# Side-chain swaps in a minibinder for an iron-sulfur cluster assembly accessory protein

The surface covered by the binder spanned helix, strand and loop segments of an iron-sulfur cluster assembly accessory protein from Actinomycetes. It offered nonpolar patches, exposed backbone and scattered charges.

Target sequence: MTDTLTHGLEITEAAKAELRRHIESADLSDLAEGEKLRLRVEVKVGGCAGFQYLPFVLTPELREDDLVKDFDGVEVVVDGMSAPFINGATFDFVDTFQKRSFEIDNPNSQGTCACGSSFN

Starting binder, 72 residues: SRRVYLPPYIFRENMERSIDMLRRAARAAEAGDPDSPDALSPAQVRQVIENMIENIEEQREFLRFLLAEAAQ

Structure prediction before any mutation:
Amino acid sequence: MTDTLTHGLEITEAAKAELRRHIESADLSDLAEGEKLRLRVEVKVGGCAGFQYLPFVLTPELREDDLVKDFDGVEVVVDGMSAPFINGATFDFVDTFQKRSFEIDNPNSQGTCACGSSFN
Amino acid sequence: SRRVYLPPYIFRENMERSIDMLRRAARAAEAGDPDSPDALSPAQVRQVIENMIENIEEQREFLRFLLAEAAQ
């Protein structure tokens, strides 16, 4: 069932596990009562591909137009402007013998730009 | 509010894995044991080095981003 009040970004089980590890190891002393860290995925318009991902961030901040989706306690936030660009994308954590990295597979992104080589 | 940026690579672990692979391959080559499970072909050595370079370049761009954020 599609929830029209959420975003269309998916995360893999590997990404969820690695995100949880980062959240659990983070220094939470700066968080106010009731705040929690969430993954924020954001794009900016520009570049040769038409958009670029900002660096992924764990943050308690929420903005008025944010869409939040919960993955078994790991919450992922996408702002209203970014949501159309990442609809149908998958946020993953690659753990191969040669590398460990967060990656996003976006069927809407066919070009490459200098902002992030892990998404080319 | 506090922001915890996620690096594009787990830099330290990726570099440690690559260094270990190259050290083990060097030992296999010194022993003259091409059938060793640690032996790497020249193409495999190039791929390990290329991955290390990519890792370093991504780390440099990430640090550049963090420095630009701190200047804001």

The binder's opening loop ran along the target strand at V57 to T59. Its first helix stretched from target H22 and F102 toward F97, and its second reached target Q98 and P55. Every structure and binding effect described here was predicted by computation, not measured. Each design was made from the parent sequence, meaning the best one up to that point, and all swaps were in the binder.

## Design 1: E54Y

Binder E54, in the second helix, had no lasting target contact. Per the model, E54Y probably did not alter affinity. The tyrosine only grazed target S117, apparently burying too little of its ring to matter, and the swap was dropped.

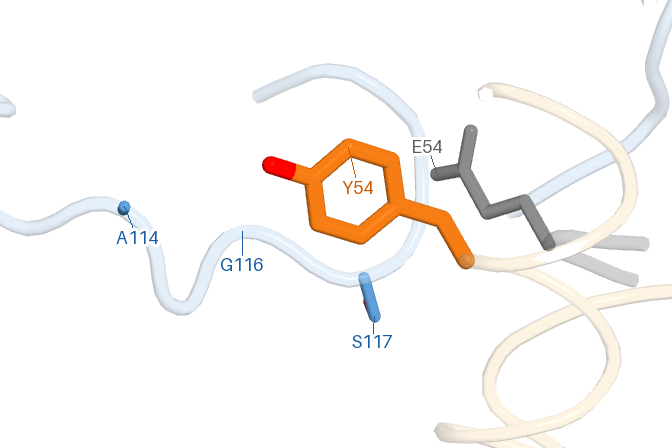
E54Y near target A114, G116 and S117, with the old side chain gray, the new one orange and target residues blue. These views use one predicted model apiece and draw its polar contacts as dashes; the description keeps to bonds found in a majority of the models.

## Design 2: M21S

M21S shortened a first-helix side chain that rested against target F97. Predicted binding came out level with the parent sequence, which was retained. Serine lost the contact, and binder N51 lost its hydrogen bond to target Q98, suggesting that neither interaction was essential.

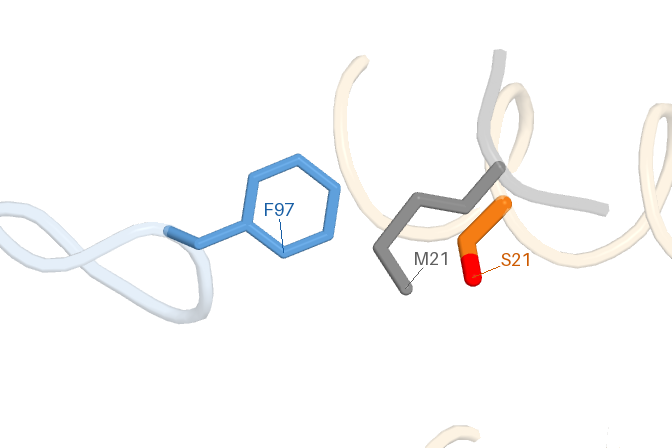
M21S beside target F97.

## Design 3: F62L

Binder F62, in the second helix, made no consistent contact with the target. The F62L form was predicted to perform far better than the parent sequence and replaced it.

Leucine settled against target P55. Its smaller, branched side chain may have fitted the nonpolar proline ring where a rigid phenyl group could not. Distant contacts shifted too: binder I10 reached target F102, and binder E13 formed a salt bridge with target R21 while approaching the like-charged E18. Among the losses was the backbone hydrogen bond from binder P8 to target F102. The gain may therefore have reflected a broader reseating of the binder.

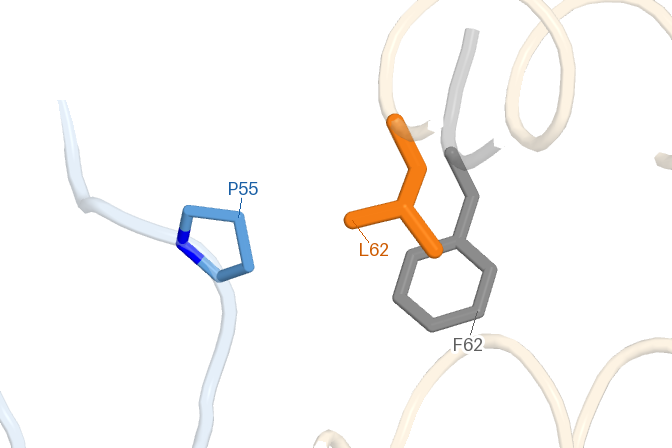
F62L beside target P55.

## Design 4: P7Q

Binder P7, early in the first helix, lightly brushed target P55 and F56. Here P7Q raised predicted binding and joined F62L in the parent sequence. Glutamine found no stable partner, although binder I10 now met target F93. Removing proline's ring frees the backbone and restores its amide hydrogen, which may have helped neighbouring residues settle, but the local contacts did not explain the gain.

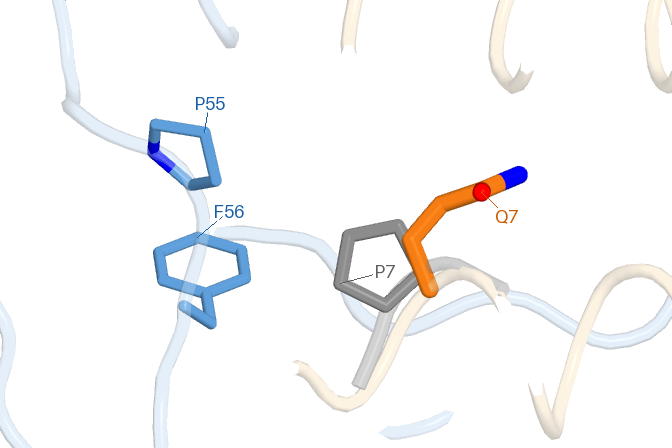
P7Q near target P55 and F56.

## Design 5: V4I

Binder V4, in the opening loop, shared a backbone hydrogen bond with target L58. V4I left the modelled hold on the target as it was and was not kept. The bond persisted, as was reasonable for an interaction made by main-chain atoms.

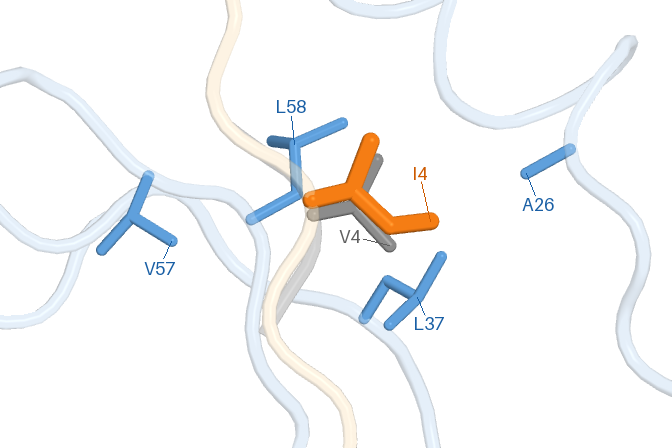
V4I among target A26, L37, V57 and L58.

## Design 6: M21L

M21L returned to the first-helix methionine lying against target F97. Introduced into the parent sequence, it produced no net change in computed binding and was set aside. Leucine preserved the contact. Since serine had also been tolerated, this position seemed to contribute little.

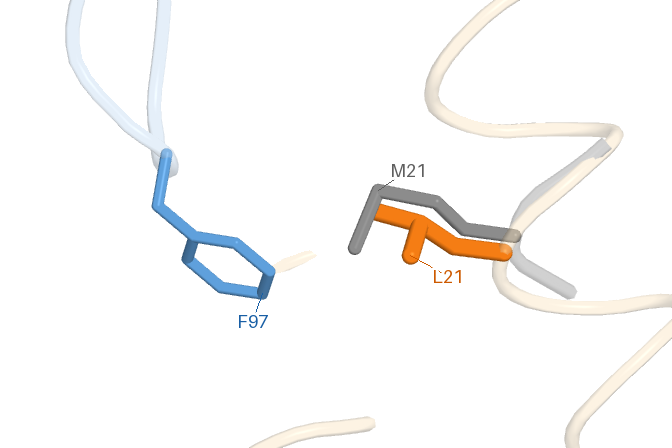
M21L beside target F97.

## Design 7: I10M

Binder I10, in the first helix, nestled against target F93, R100 and F102. According to the model, I10M probably left affinity unchanged, so isoleucine stayed. Methionine kept those partners and added target H22, but the cost of ordering a more flexible chain may have offset the extra reach.

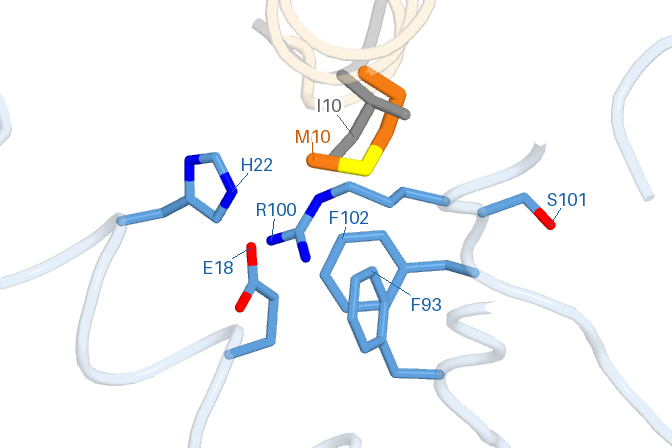
I10M among target H22, F93, R100 and F102.

## Design 8: N51W

Binder N51, in the second helix, leaned on target Q98 and hydrogen-bonded to its backbone. For N51W, the binding prediction was a tie with the parent sequence, and the swap was dropped. Tryptophan lay against target F97 and Q98 without that bond, plausibly an even trade of polar bonding for surface contact.

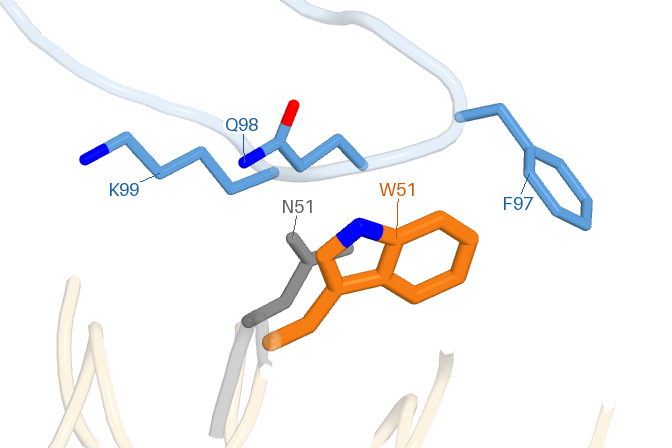
N51W near target F97, Q98 and K99.

## Design 9: Q47I

Binder Q47, a helical turn from N51, also rested on target Q98. The Q47I form performed on a par with the parent sequence in the model and was not adopted. Isoleucine merely skimmed target F97 and Q98, so its nonpolar surface probably went largely unused.

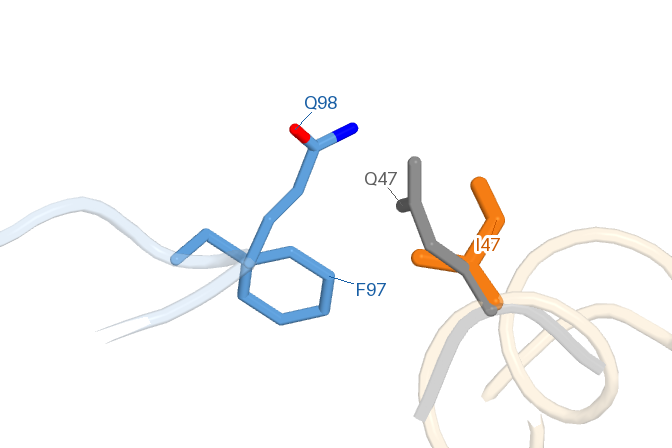
Q47I near target F97 and Q98.

## Design 10: V4R

V4R put a positive charge at the loop position whose backbone paired with target L58. Here the swap kept predicted binding steady, and valine stayed.

Arginine preserved the pairing and added a salt bridge to target D30, a hydrogen bond to the backbone of target D27 and contact with target L37. Binder R2 gained a salt bridge to target E35 but lost its bond to target T59. Exposed charges already interact well with water, which may explain why the new partners brought no benefit.

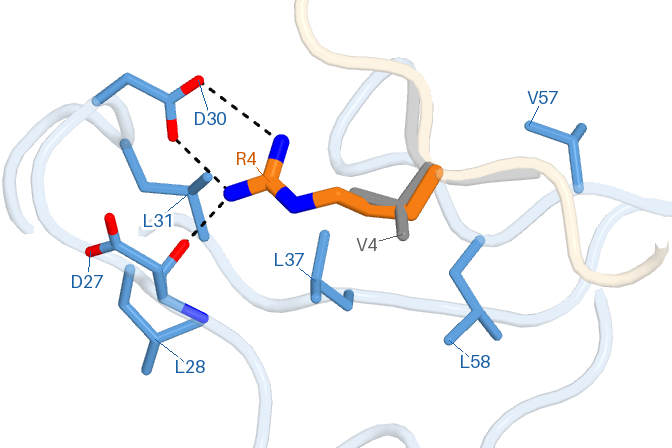
V4R among target D27, D30, L37 and L58.

## Design 11: R2I

Binder R2, in the opening loop, lay against target D30 in a salt bridge and made a backbone hydrogen bond to target T59. R2I left the predicted grip unchanged and was not carried forward. Isoleucine kept the backbone bond and touched target D30, L31 and L37, perhaps making up for the lost charge pair with nonpolar contact.

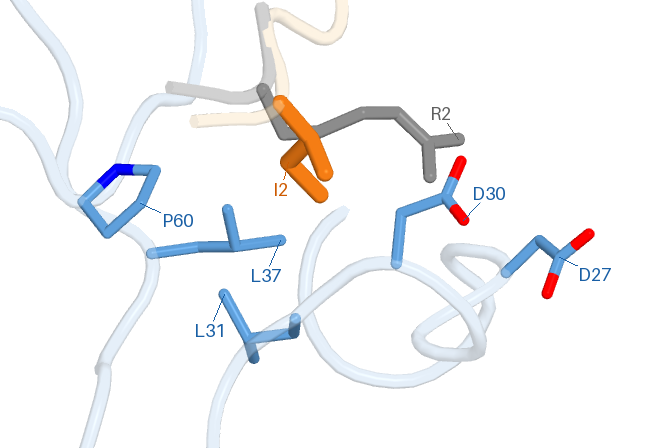
R2I near target D30, L31 and L37.

## Design 12: F65L

Binder F65, late in the second helix, covered target L54 and P55. Placed in the parent sequence, F65L produced a loss in predicted binding and was rejected. Leucine reached only target P55, and binder R3 lost contact with target V57. The broad aromatic ring probably spanned this nonpolar patch better. The same substitution had thus given opposite results at binder positions 62 and 65, about a turn apart.

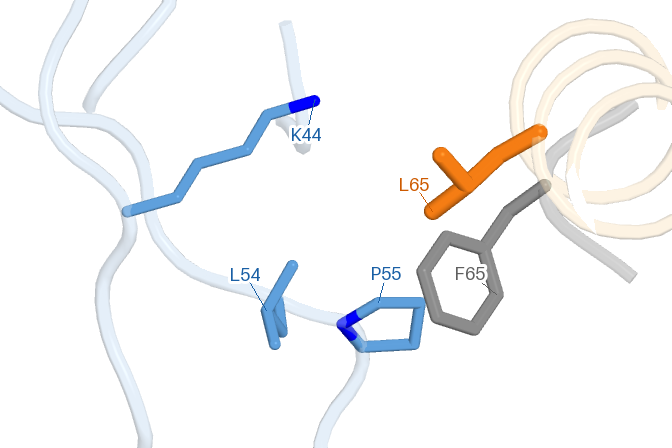
F65L near target K44, L54 and P55.

## Design 13: R2Q and E61A

R2Q removed the loop charge paired with target D30, while E61A trimmed a second-helix residue with no regular target partner. Per the model, the pair probably did not change affinity, and neither was kept. Glutamine retained the bond to target T59 and hydrogen-bonded to the backbone of target D27, while alanine made no lasting contact. The salt bridge again looked dispensable.

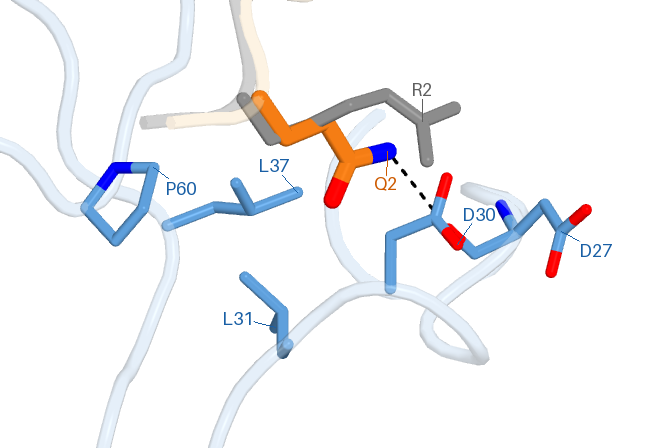
R2Q near target D27, D30, L31 and L37.

## Design 14: L6E

Binder L6, at the start of the first helix, sat among target H22, L58 and F102, its backbone bonded to that of target F56. When binding was computed for L6E, the result was a large loss relative to the parent sequence, and the swap was discarded.

Glutamate kept those contacts and even hydrogen-bonded to target H22. The likely problem was stripping water from a carboxylate to place it in a mostly nonpolar pocket, a cost that a hydrogen bond seldom repays.

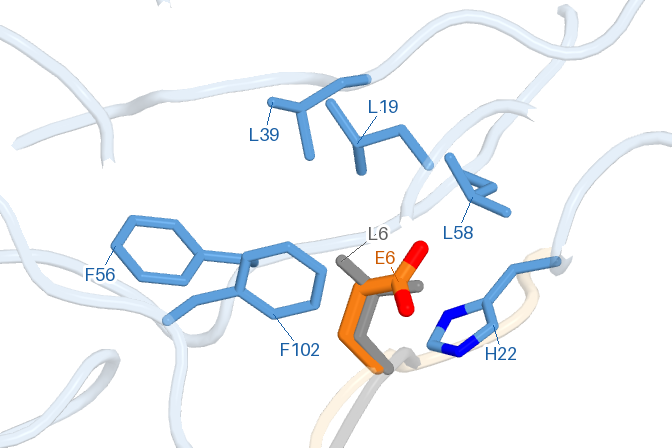
L6E among target H22, F56, L58 and F102.

## Design 15: L6M and Y9V

L6M changed the same pocket leucine, while Y9V shortened a first-helix tyrosine that rested on target H22. This form was predicted to perform better than the parent sequence, and both swaps were carried forward.

Methionine kept target H22, L58 and F102 and reached L19, although the backbone bond to target F56 disappeared. Valine still touched target H22. Binder V4 gained contact with target L37 and L58, and binder I10 exchanged target F93 for H22. A flexible, uncharged chain may have filled the pocket better, or the smaller valine may have allowed a closer approach. Neither swap was tested alone, so the credit could not be divided.

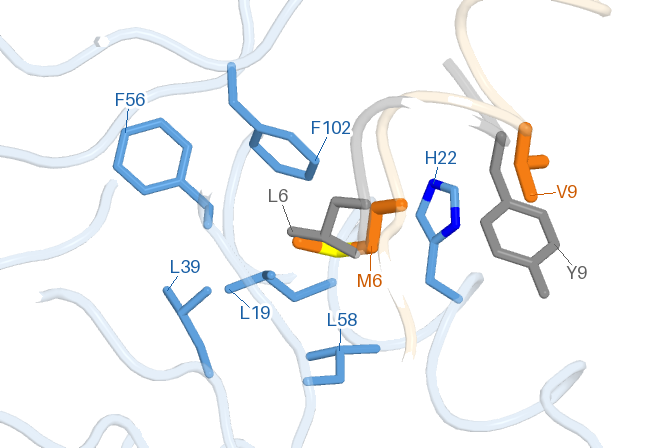
L6M and Y9V with target L19, H22, L58 and F102.

## Design 16: L63R

Binder L63, in the second helix, had no persistent target contact. Here L63R held computed binding steady and was not retained. Arginine likewise found no partner, and a new hydrogen bond from binder Q7 to the backbone of target F56 brought no evident advantage.

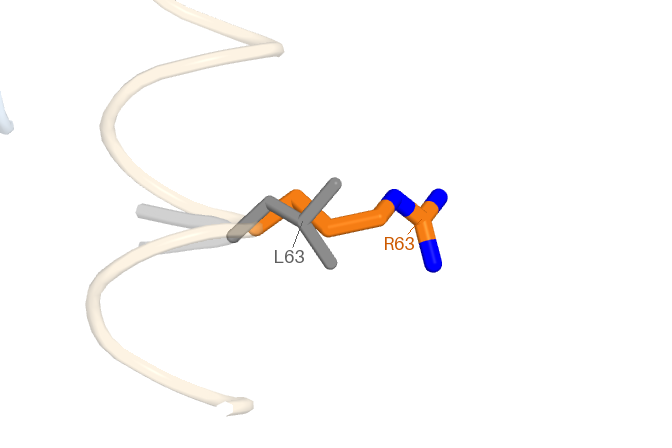
L63R, with no target residue close enough to be drawn.

## Design 17: E58D

Binder E58 was another second-helix residue without a stable target partner. E58D left the expected hold on the target as it was, so glutamate stayed. Aspartate also remained unengaged, although binder M6 picked up target F56. Shortening an unpaired side chain while preserving its charge probably changed little.

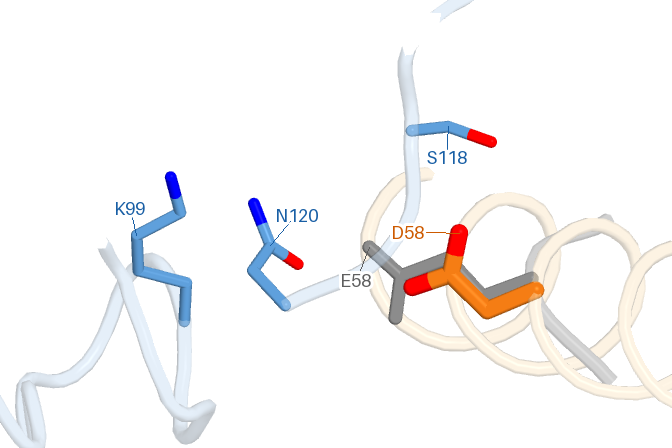
E58D with target K99, S118 and N120.

## Design 18: Q47E and E61D

In the second helix, binder Q47 now lay against target F97 and Q98, and binder E61 against target F119. Introduced together, Q47E and E61D produced no net change in predicted binding and were dropped. Binder E47 only brushed its former partners and binder D61 lost its contact, suggesting that these interactions carried little weight.

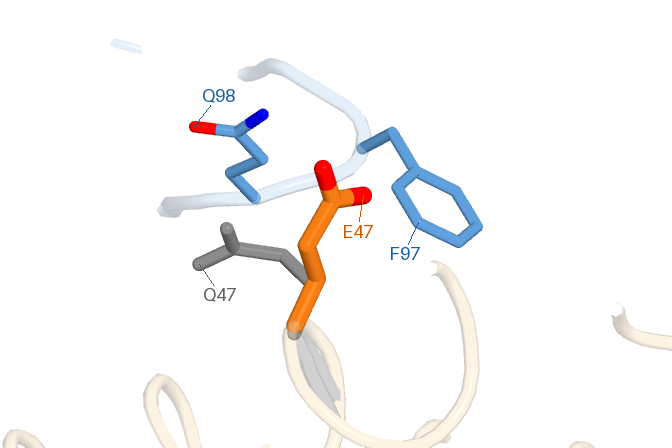
Q47E near target F97 and Q98.

## Design 19: Q44E

Binder Q44, in the second helix, made glancing contact with target F97. In the model, Q44E probably had no effect on affinity, and the parent sequence stood. Glutamate made no lasting contact, consistent with a position at the fringe of the interface.

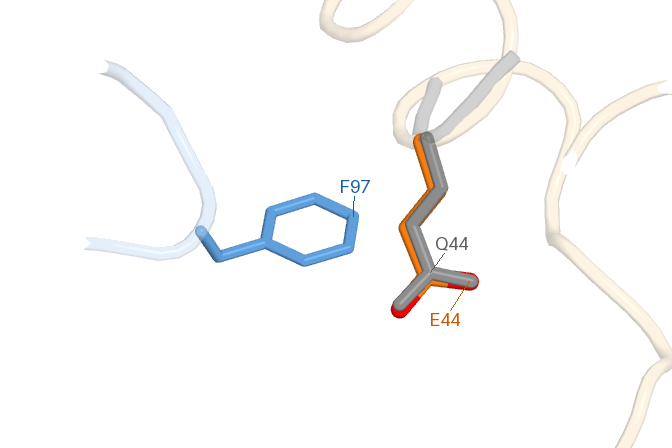
Q44E near target F97.

## The resulting binder

The best sequence overall was: SRRVYMQPVIFRENMERSIDMLRRAARAAEAGDPDSPDALSPAQVRQVIENMIENIEEQRELLRFLLAEAAQ

It carried L6M, P7Q, Y9V and F62L. It was predicted to bind far better than the starting design, and its interface was modelled with confidence.

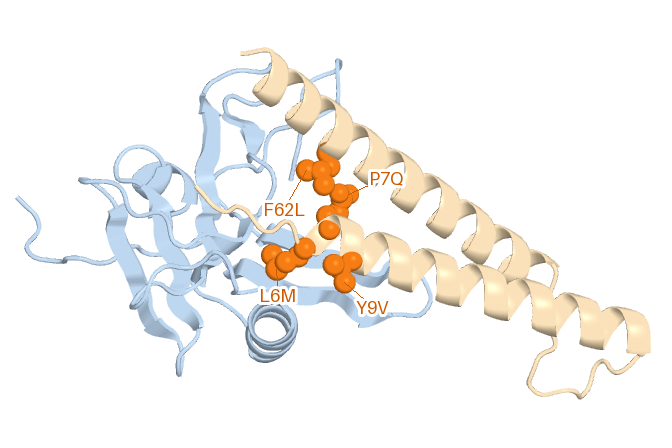
The whole final complex, with the target pale blue, the binder pale orange and side chains that differ from the start as orange spheres.

## What this target wants from a binder

The predictions favored well-fitted nonpolar side chains at two sites. The pocket formed by target L19, H22, L58 and F102 accepted leucine at binder position 6, and the best design had methionine there together with valine at 9 and isoleucine at 10. The patch around target P55 favored leucine at binder position 62 and phenylalanine at 65. At binder position 7, glutamine was preferred to proline, possibly for backbone reasons.

Around these sites, binder positions 2 and 4 made backbone hydrogen bonds to the target strand and tolerated varied side chains. Binder R3 paired with target E61, binder E13 with target R21 and R100, and binder R17 with target D95, while binder N14 hydrogen-bonded to target R100. These four were never swapped, so their importance remained untested.

Above all, the predictions argued against a negative charge at binder position 6, and also against shrinking the ring at 65 to leucine or keeping phenylalanine at 62. Adding a salt bridge to target D30, or reworking the side chains facing target F97 and Q98, brought no predicted gain.